User: The target is a TetR family transcriptional regulator from Pseudomonadaceae.

Target sequence: MSTLSDESRQIVASLAHRVGPNADIATVAQAIASILQDMDAALTPIIGQQGVAALYRRSLHLCASNHPRLVGTYDSVLASLDLTALKSVLVEQSEADALFFGEVMLTTFYELLTTLIGPSLTARLLRGVWEPSLSDTPSQEISP

Starting minibinder sequence: SSEERRRRAVKALVDWMNVLLRLMRFFREKLADGDITEDEFRELYSEMKAEFREYLRVLRRLNREAYERLKRKFEEVISQ

Backbone model:
């Protein structure tokens, strides 16, 4: 069991919480965009807007190389790197594929950031990304 | 074309190297704030300096002008 896996699970759990049960594709796309927007807000003061874009590009390239089934989808998001464009791309996917896209992208991003700055700083910088969304859900554990 | 591919590779590398420079400044700020320990800072900062130097070697082969710019930025950051 790795500490990276536990932290990645918190981000995935936050996505699942925002999506809720029986969500339509628009809700899934909005949930993914919302988390990315929150991550952007947390990181822009540190590495700048271009730095966040560079981090997203690197994460998307890793996703595309590791998951060729969705390579066209990742490449479309890479072309514009815009949350509106991301939602437009995702709403053309099945709910399952959009969720898979989001889970892979967010976990890849989190793991990349953790590799760069370590798990302690990563967790502290991104605390606000999932803690407010988890406050409405009683007693779910954060997996060790 | 191979020239366009090279130009894109240089841009991607430079963008990433600029992220590393900002993170090195951030680690210094977090050390000063007491948000990370001296041991954490030394580990993170030394690893990032080593990575940056390796990218400088690569960049020098790909684009001498970009290499000179990033080398100057690096020297400014580490001299603080």
């Amino acid at each position: 069991m790795s500490t990276l896996s536990d932290e990645s699970r918190q981000i995935v759990a936050s996505l699942a919480h925002r999506v809720g049960p029986n969500a339509d594709i628009a809700t899934v796309a909005q949930a993914i965009a919302s988390i990315l927007q929150d991550m952007d807000a947390a990181l822009t003061p540190i590495i700048g807007q271009q730095g966040v874009a560079a981090l997203y590009r690197r994460s998307l390239h890793l996703c595309a190389s590791n998951h060729p089934r969705l390579v066209g989808t990742y490449d479309s998001v890479l072309a514009s790197l815009d949350l509106t464009a991301l939602k437009s791309v995702l709403v053309e996917q099945s709910e399952a594929d959009a969720l898979f896209f989001g889970e892979v992208m967010l976990t890849t991003f989190y793991e990349l950031l953790t590799t760069l700055i370590g798990p302690s700083l990563t967790a502290r910088l991104l605390r606000g990304v999932w803690e407010p969304s988890l406050s409405d859900t009683p007693s779910q554990e954060i997996s060790p | 074309s191979s020239e366009e591919r090279r130009r894109r590779a240089v841009k991607a590398l430079v963008d990433w190297m600029n992220v590393l420079l900002r993170l090195m400044r951030f680690f210094r700020e977090k050390l000063a704030d007491g948000d990370i320990t001296e041991d954490e800072f030394r580990e993170l900062y030394s690893e990032m300096k080593a990575e940056f130097r390796e990218y400088l070697r690569v960049l020098r082969r790909l684009n001498r002008e970009a290499y000179e710019r990033l080398k100057r930025k690096f020297e400014e950051v580490i001299s603080q």

Advisor: The structures here are computed rather than measured, so every effect on binding is a prediction.

User: What does the binder replacement Leu44Ala do in the first trial?

Advisor: It is predicted to weaken binding, so the starting design remains the running best. Leu44, in the binder's second helix, rests against target Ile117. Alanine still reaches that residue, but binder Leu23 loses target Leu116 and Ile117, while binder Val19, Leu20 and Phe27 find new hydrophobic contacts. The larger leucine probably supports a better overall fit.

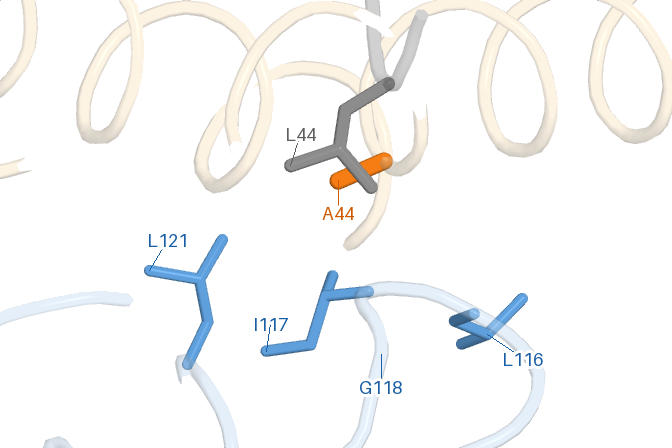
Leu44Ala is shown with the old side chain in gray, the new one in orange, and target Leu116, Ile117, Gly118 and Leu121 in blue. Only one of the repeated predictions is pictured each time, with dashes for its possible hydrogen bonds; some don't hold up in repeat predictions, and the text doesn't count them.

User: What about Ala12Glu, in the first helix?

Advisor: Predicted affinity is higher, and this becomes the running best. Ala12 has no consistent partner, whereas glutamate lies against target Arg57 and forms a salt bridge with it. That charge pair appears to outweigh the loss of hydrogen bonds between binder Arg22 and target Ile47, and between binder Asp35 and target Arg124.

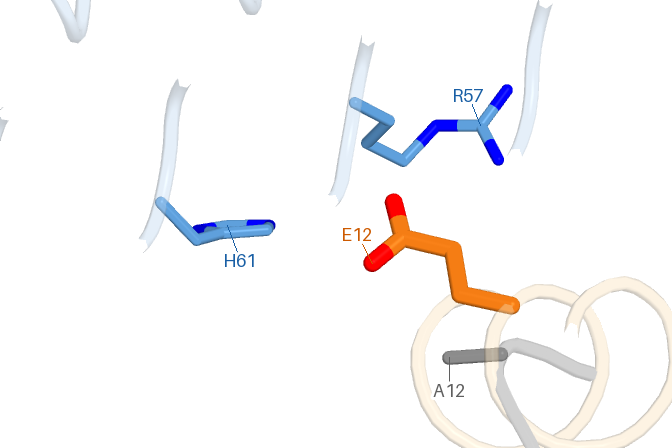
Ala12Glu is shown beside target Arg57 and His61.

User: With Glu12 in place, how does Leu44Ser fare?

Advisor: The replacement is predicted to impair binding, so leucine stays. Its packing against target Ile117 gives way to glancing contact with Leu116, Ile117 and Gly118, although the backbone of binder Asp35 regains its hydrogen bond to target Arg124. Together with the alanine trial, this suggests that position 44 needs hydrophobic bulk.

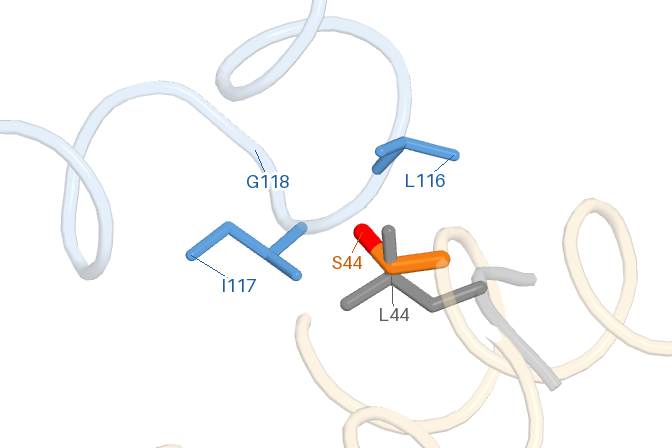
Leu44Ser is shown with target Leu116, Ile117 and Gly118.

User: What happens with Glu51Tyr, in the second helix?

Advisor: Predicted affinity is much lower than for the running best. Glu51 only grazes target Arg58, and the tyrosine variant cannot be placed reliably on the target. Losing a negative charge near the arginine may matter, but so faint a contact does not explain the size of the effect.

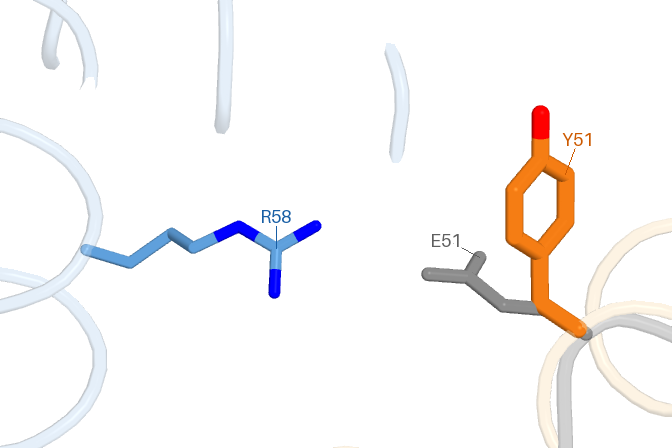
Glu51Tyr is overlaid on the earlier design's pose, near target Arg58.

User: And Glu51Arg at the same position?

Advisor: This is also predicted to be strongly deleterious, and Glu51 is retained. Again there is no dependable bound arrangement to inspect. Arginine could repel target Arg58, but tyrosine fares badly without a positive charge, so the common cause may be the missing carboxylate or the added bulk.

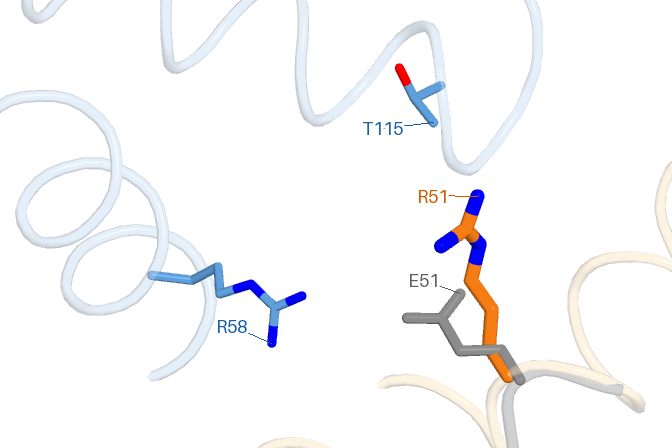
Glu51Arg is overlaid on the earlier design's pose, with target Arg58 and Thr115.

User: What does Phe26Leu do in the first helix?

Advisor: It is predicted to weaken binding greatly and is dropped. In the running best, the Phe26 ring sits against target Ile46 and Leu121. With leucine, the binder's placement becomes uncertain. Leucine is hydrophobic too, so the difference may be that it is too small to span those target side chains.

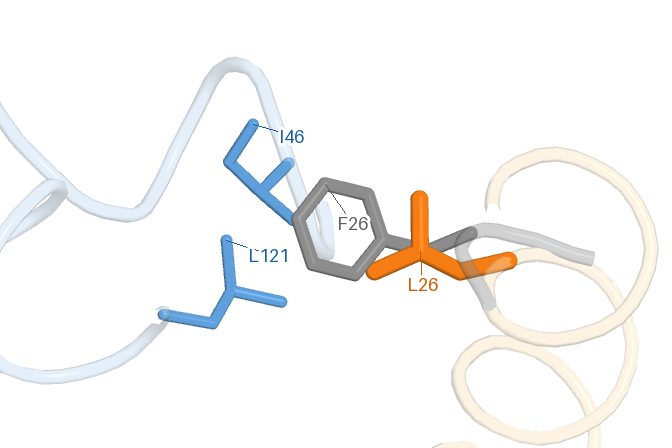
Phe26Leu is shown with target Ile46 and Leu121.

User: How does Phe26Trp compare?

Advisor: This replacement is predicted to strengthen binding, and Trp26 joins Glu12 in the running best. Tryptophan keeps the contacts with target Ile46 and Leu121 and also reaches Ile117. Its broader ring plausibly buries more of this nonpolar patch, which fits the predicted order of tryptophan, then phenylalanine, then leucine.

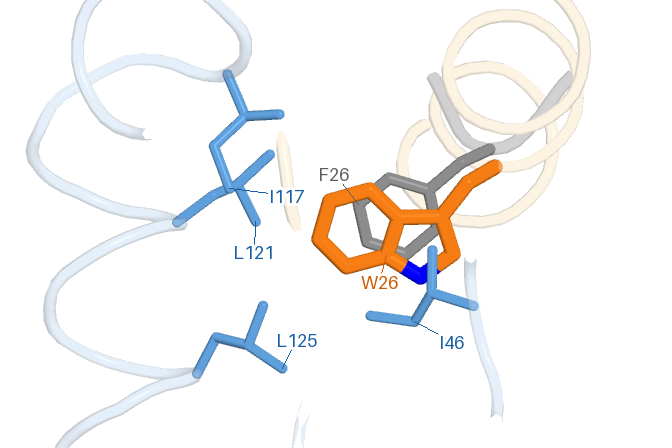
Phe26Trp is shown among target Ile46, Ile117, Leu121 and Leu125.

User: Back at position 12, what is the effect of Glu12Lys?

Advisor: Predicted affinity is far lower, so the running best is unchanged. The replacement removes the acid that pairs with target Arg57, and no trustworthy complex emerges. Lysine would put a positive charge beside another, likely turning attraction into repulsion.

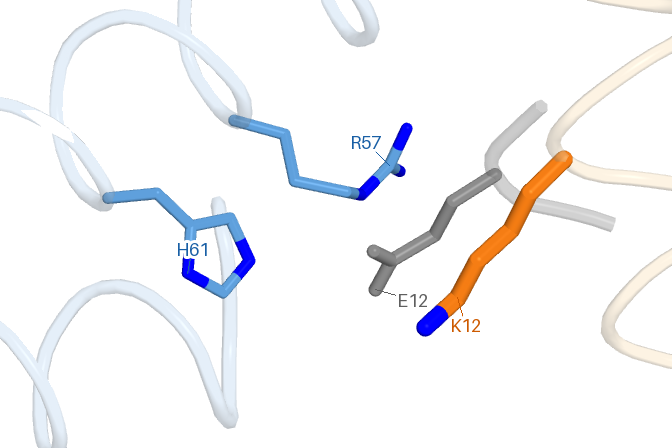
Glu12Lys is shown near target Arg57 and His61.

User: And Glu12Asp?

Advisor: It is predicted to be neutral, and Glu12 stays. The shorter aspartate preserves the salt bridge with target Arg57 but loses glutamate's packing against it. Alongside the alanine and lysine results, that suggests the negative charge matters more here than side chain length.

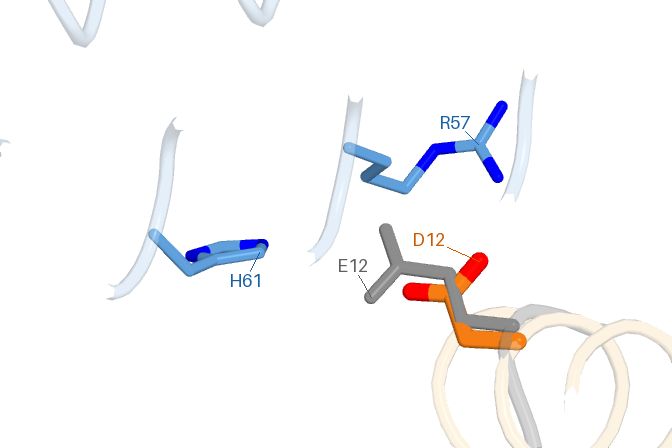
Glu12Asp is shown with target Arg57 and His61.

User: What comes of Val19Glu, in the first helix?

Advisor: It is predicted to impair binding severely, so valine is kept. Val19 lies over target Gly51, where the lack of a side chain allows a close approach. Glutamate instead hydrogen bonds to target Gln50 and touches Ala54, and the binder shifts. New contacts appear, including a salt bridge from binder Glu40 to target Arg124, but binder Glu12, Arg22 and Leu23 lose packing against target Arg57, Ile47 and Leu116, respectively. A long, charged side chain probably cannot fit where valine does.

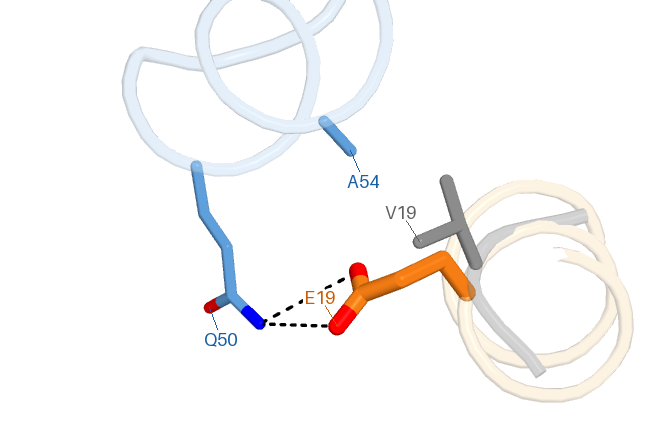
Val19Glu is shown with target Gln50 and Ala54, with the old binder overlaid on the new pose.

User: How does the Asp15Gly trial turn out?

Advisor: Predicted affinity is lower, and Asp15 remains. This first-helix aspartate lightly brushes target Ala54 and Arg57, while glycine makes no lasting contact. The cost could come from weaker attraction to the arginine, or from glycine's flexibility, which tends to destabilize helices.

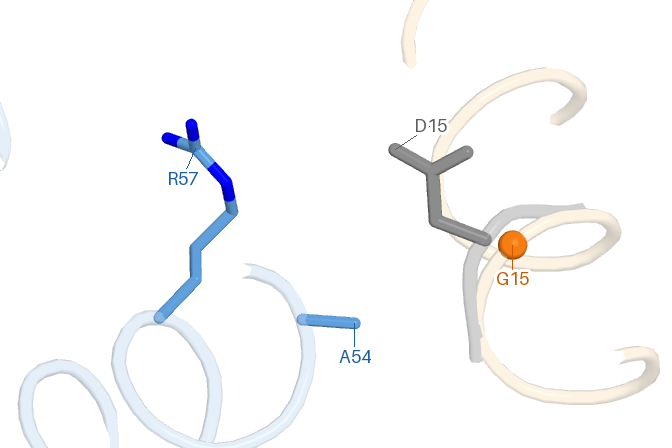
Asp15Gly is shown beside target Ala54 and Arg57.

User: What about Arg22Trp, further along that helix?

Advisor: The replacement is predicted to be highly deleterious and is not carried forward. In the running best, Arg22 lies along target Ile47 and hydrogen bonds to its backbone. Tryptophan contacts target Ile47, Gln50 and Gly51 but lacks that bond. Elsewhere, binder Trp26 gains target Leu125, and binder Met48 loses target Leu116. A flexible side chain with a polar tip may suit this spot better than a rigid ring.

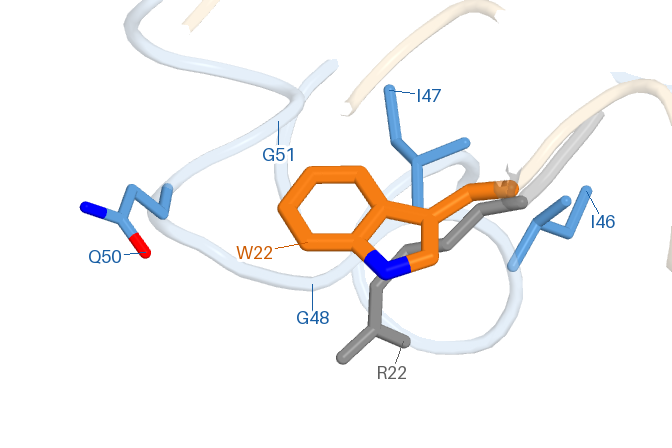
Arg22Trp is shown with target Ile46, Ile47, Gly48, Gln50 and Gly51.

User: What does Phe27Trp do?

Advisor: It is predicted to weaken binding sharply, so Phe27 stays. Both rings reach from the first helix to target Ile117 and Leu121, and the contacts therefore do not explain the result. The space may simply fit phenylalanine better, even though neighboring position 26 favors tryptophan.

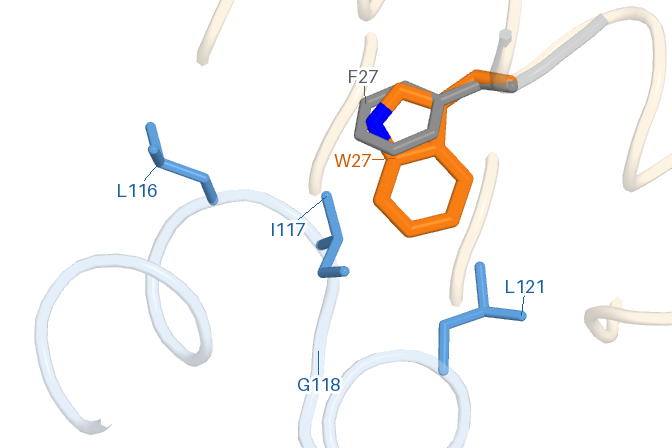
Phe27Trp is shown with target Leu116, Ile117, Gly118 and Leu121.

User: In the second helix, how does Met48Arg fare?

Advisor: It is predicted to improve binding, and the running best now carries Glu12, Trp26 and Arg48. Methionine rests against target Leu116. Arginine keeps that contact and adds hydrogen bonds to the backbone of target Thr115 and Leu116, although binder Trp16 loses target Leu112. Backbone carbonyls near the end of a helix often have room for more hydrogen bonds, which may be why arginine's donor groups suit this site.

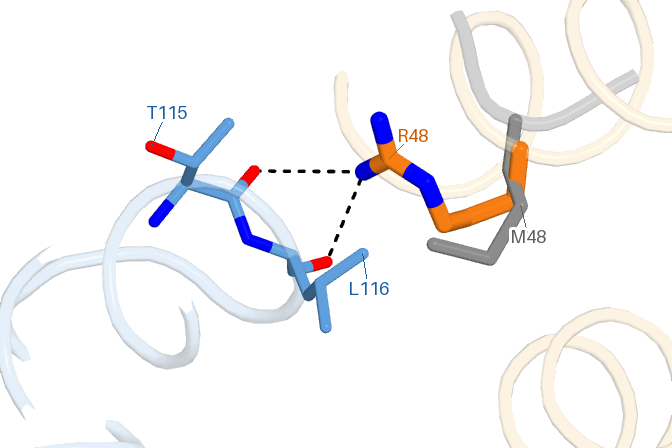
Met48Arg is shown beside target Thr115 and Leu116.

User: What is the effect of Leu23Asn on that design?

Advisor: Predicted affinity is much lower, so leucine is retained. From the first helix, Leu23 nestles among target Ile47, Leu116 and Ile117. The asparagine variant has no well-defined position on the target. Burying a polar amide among those nonpolar side chains would probably cost its hydrogen bonds to water without replacing them.

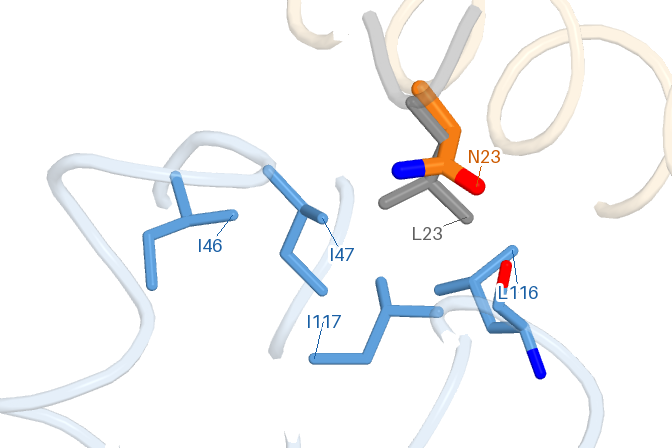
Leu23Asn is shown among target Ile46, Ile47, Leu116 and Ile117.

User: What does Glu12Asp do now that Arg48 is present?

Advisor: Predicted affinity is again about the same, and the running best keeps Glu12. This time both acids lie against target Arg57 as well as forming the salt bridge. That supports the inference that either can supply the charge.

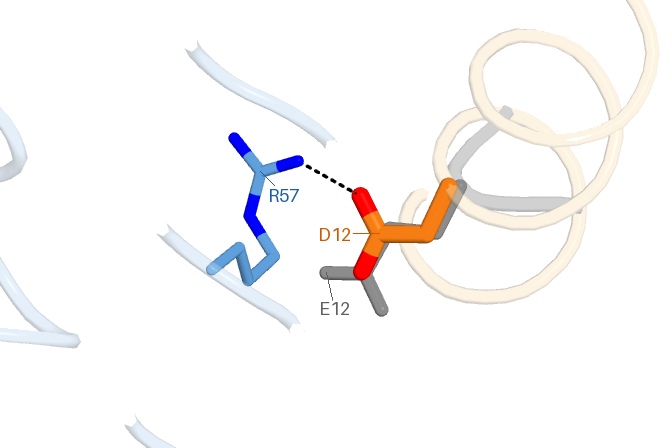
Glu12Asp is shown next to target Arg57.

User: What about Ile36Trp, in the loop between the binder's helices?

Advisor: It is predicted to impair binding greatly and is set aside. Tryptophan touches target Leu121 as isoleucine does, but binder Phe27 loses its own contact with that residue. There are gains elsewhere, including a salt bridge from binder Asp15 to target Arg57 and a hydrogen bond from binder Arg22 to the target Ile47 backbone. The bulky ring may disturb the packing around Leu121 more than those gains can offset.

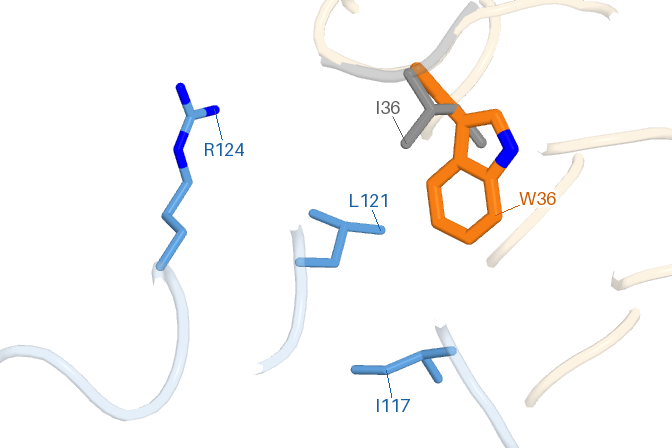
Ile36Trp is shown with target Ile117, Leu121 and Arg124.

User: How does Ser2Gly turn out?

Advisor: The replacement is predicted to be neutral, and Ser2 stays. This position lies at the start of the first helix, where neither serine nor glycine has a steady partner on the target. Its distance from the interface probably explains the tolerance.

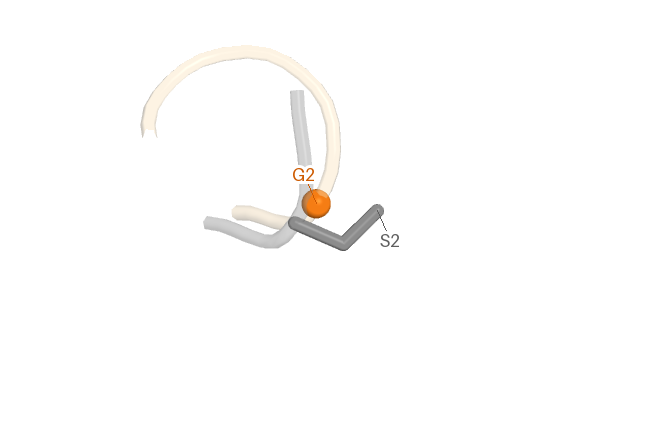
Ser2Gly is shown with no target residue close enough to be drawn.

User: Which design is best overall?

Advisor: It is Ala12Glu/Phe26Trp/Met48Arg, which has a confidently modeled interface and much higher predicted affinity than the starting design.

Final sequence: SSEERRRRAVKELVDWMNVLLRLMRWFREKLADGDITEDEFRELYSERKAEFREYLRVLRRLNREAYERLKRKFEEVISQ

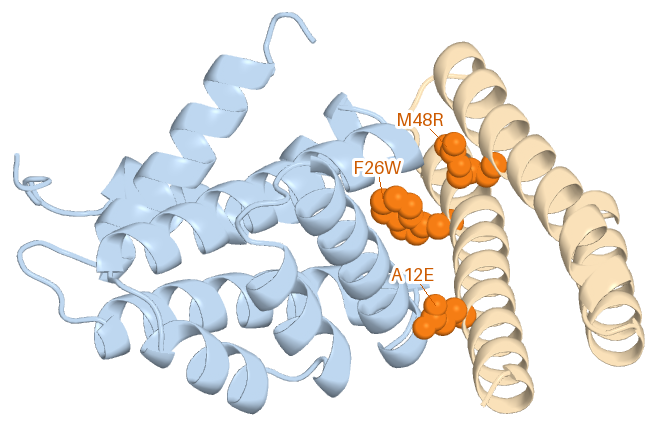
The whole final complex is shown with the target in pale blue, the binder in pale orange, and the side chains that differ from the start as orange spheres.

User: What does this target want from a binder?

Advisor: The predictions favor a closely fitted hydrophobic surface against target Ile46, Ile47, Leu116, Ile117 and Leu121. On the binder, that means leucine at 23 and 44, a broad tryptophan ring at 26, phenylalanine at 27 and isoleucine at 36. Compact Val19 covers target Gly51. Binder Trp16 lies against target Ala54, Leu55, Arg58 and Leu116, though no trial tests its contribution.

Around that core, they favor an acid at binder position 12 for target Arg57, and arginine at 48 for the backbone of target Thr115 and Leu116. They also favor keeping binder Arg22 against target Ile47, and keeping binder Asp15 and Glu51 near the target's arginines despite their light contacts.

The changes to avoid, by these predictions, are a positive charge at 12, glycine at 15, tyrosine or arginine at 51, polar residues like glutamate at 19 or asparagine at 23, and smaller side chains at 26 or 44. Added bulk has to suit its site: tryptophan is predicted to strengthen binding at 26 but to weaken it greatly at 22, 27 and 36.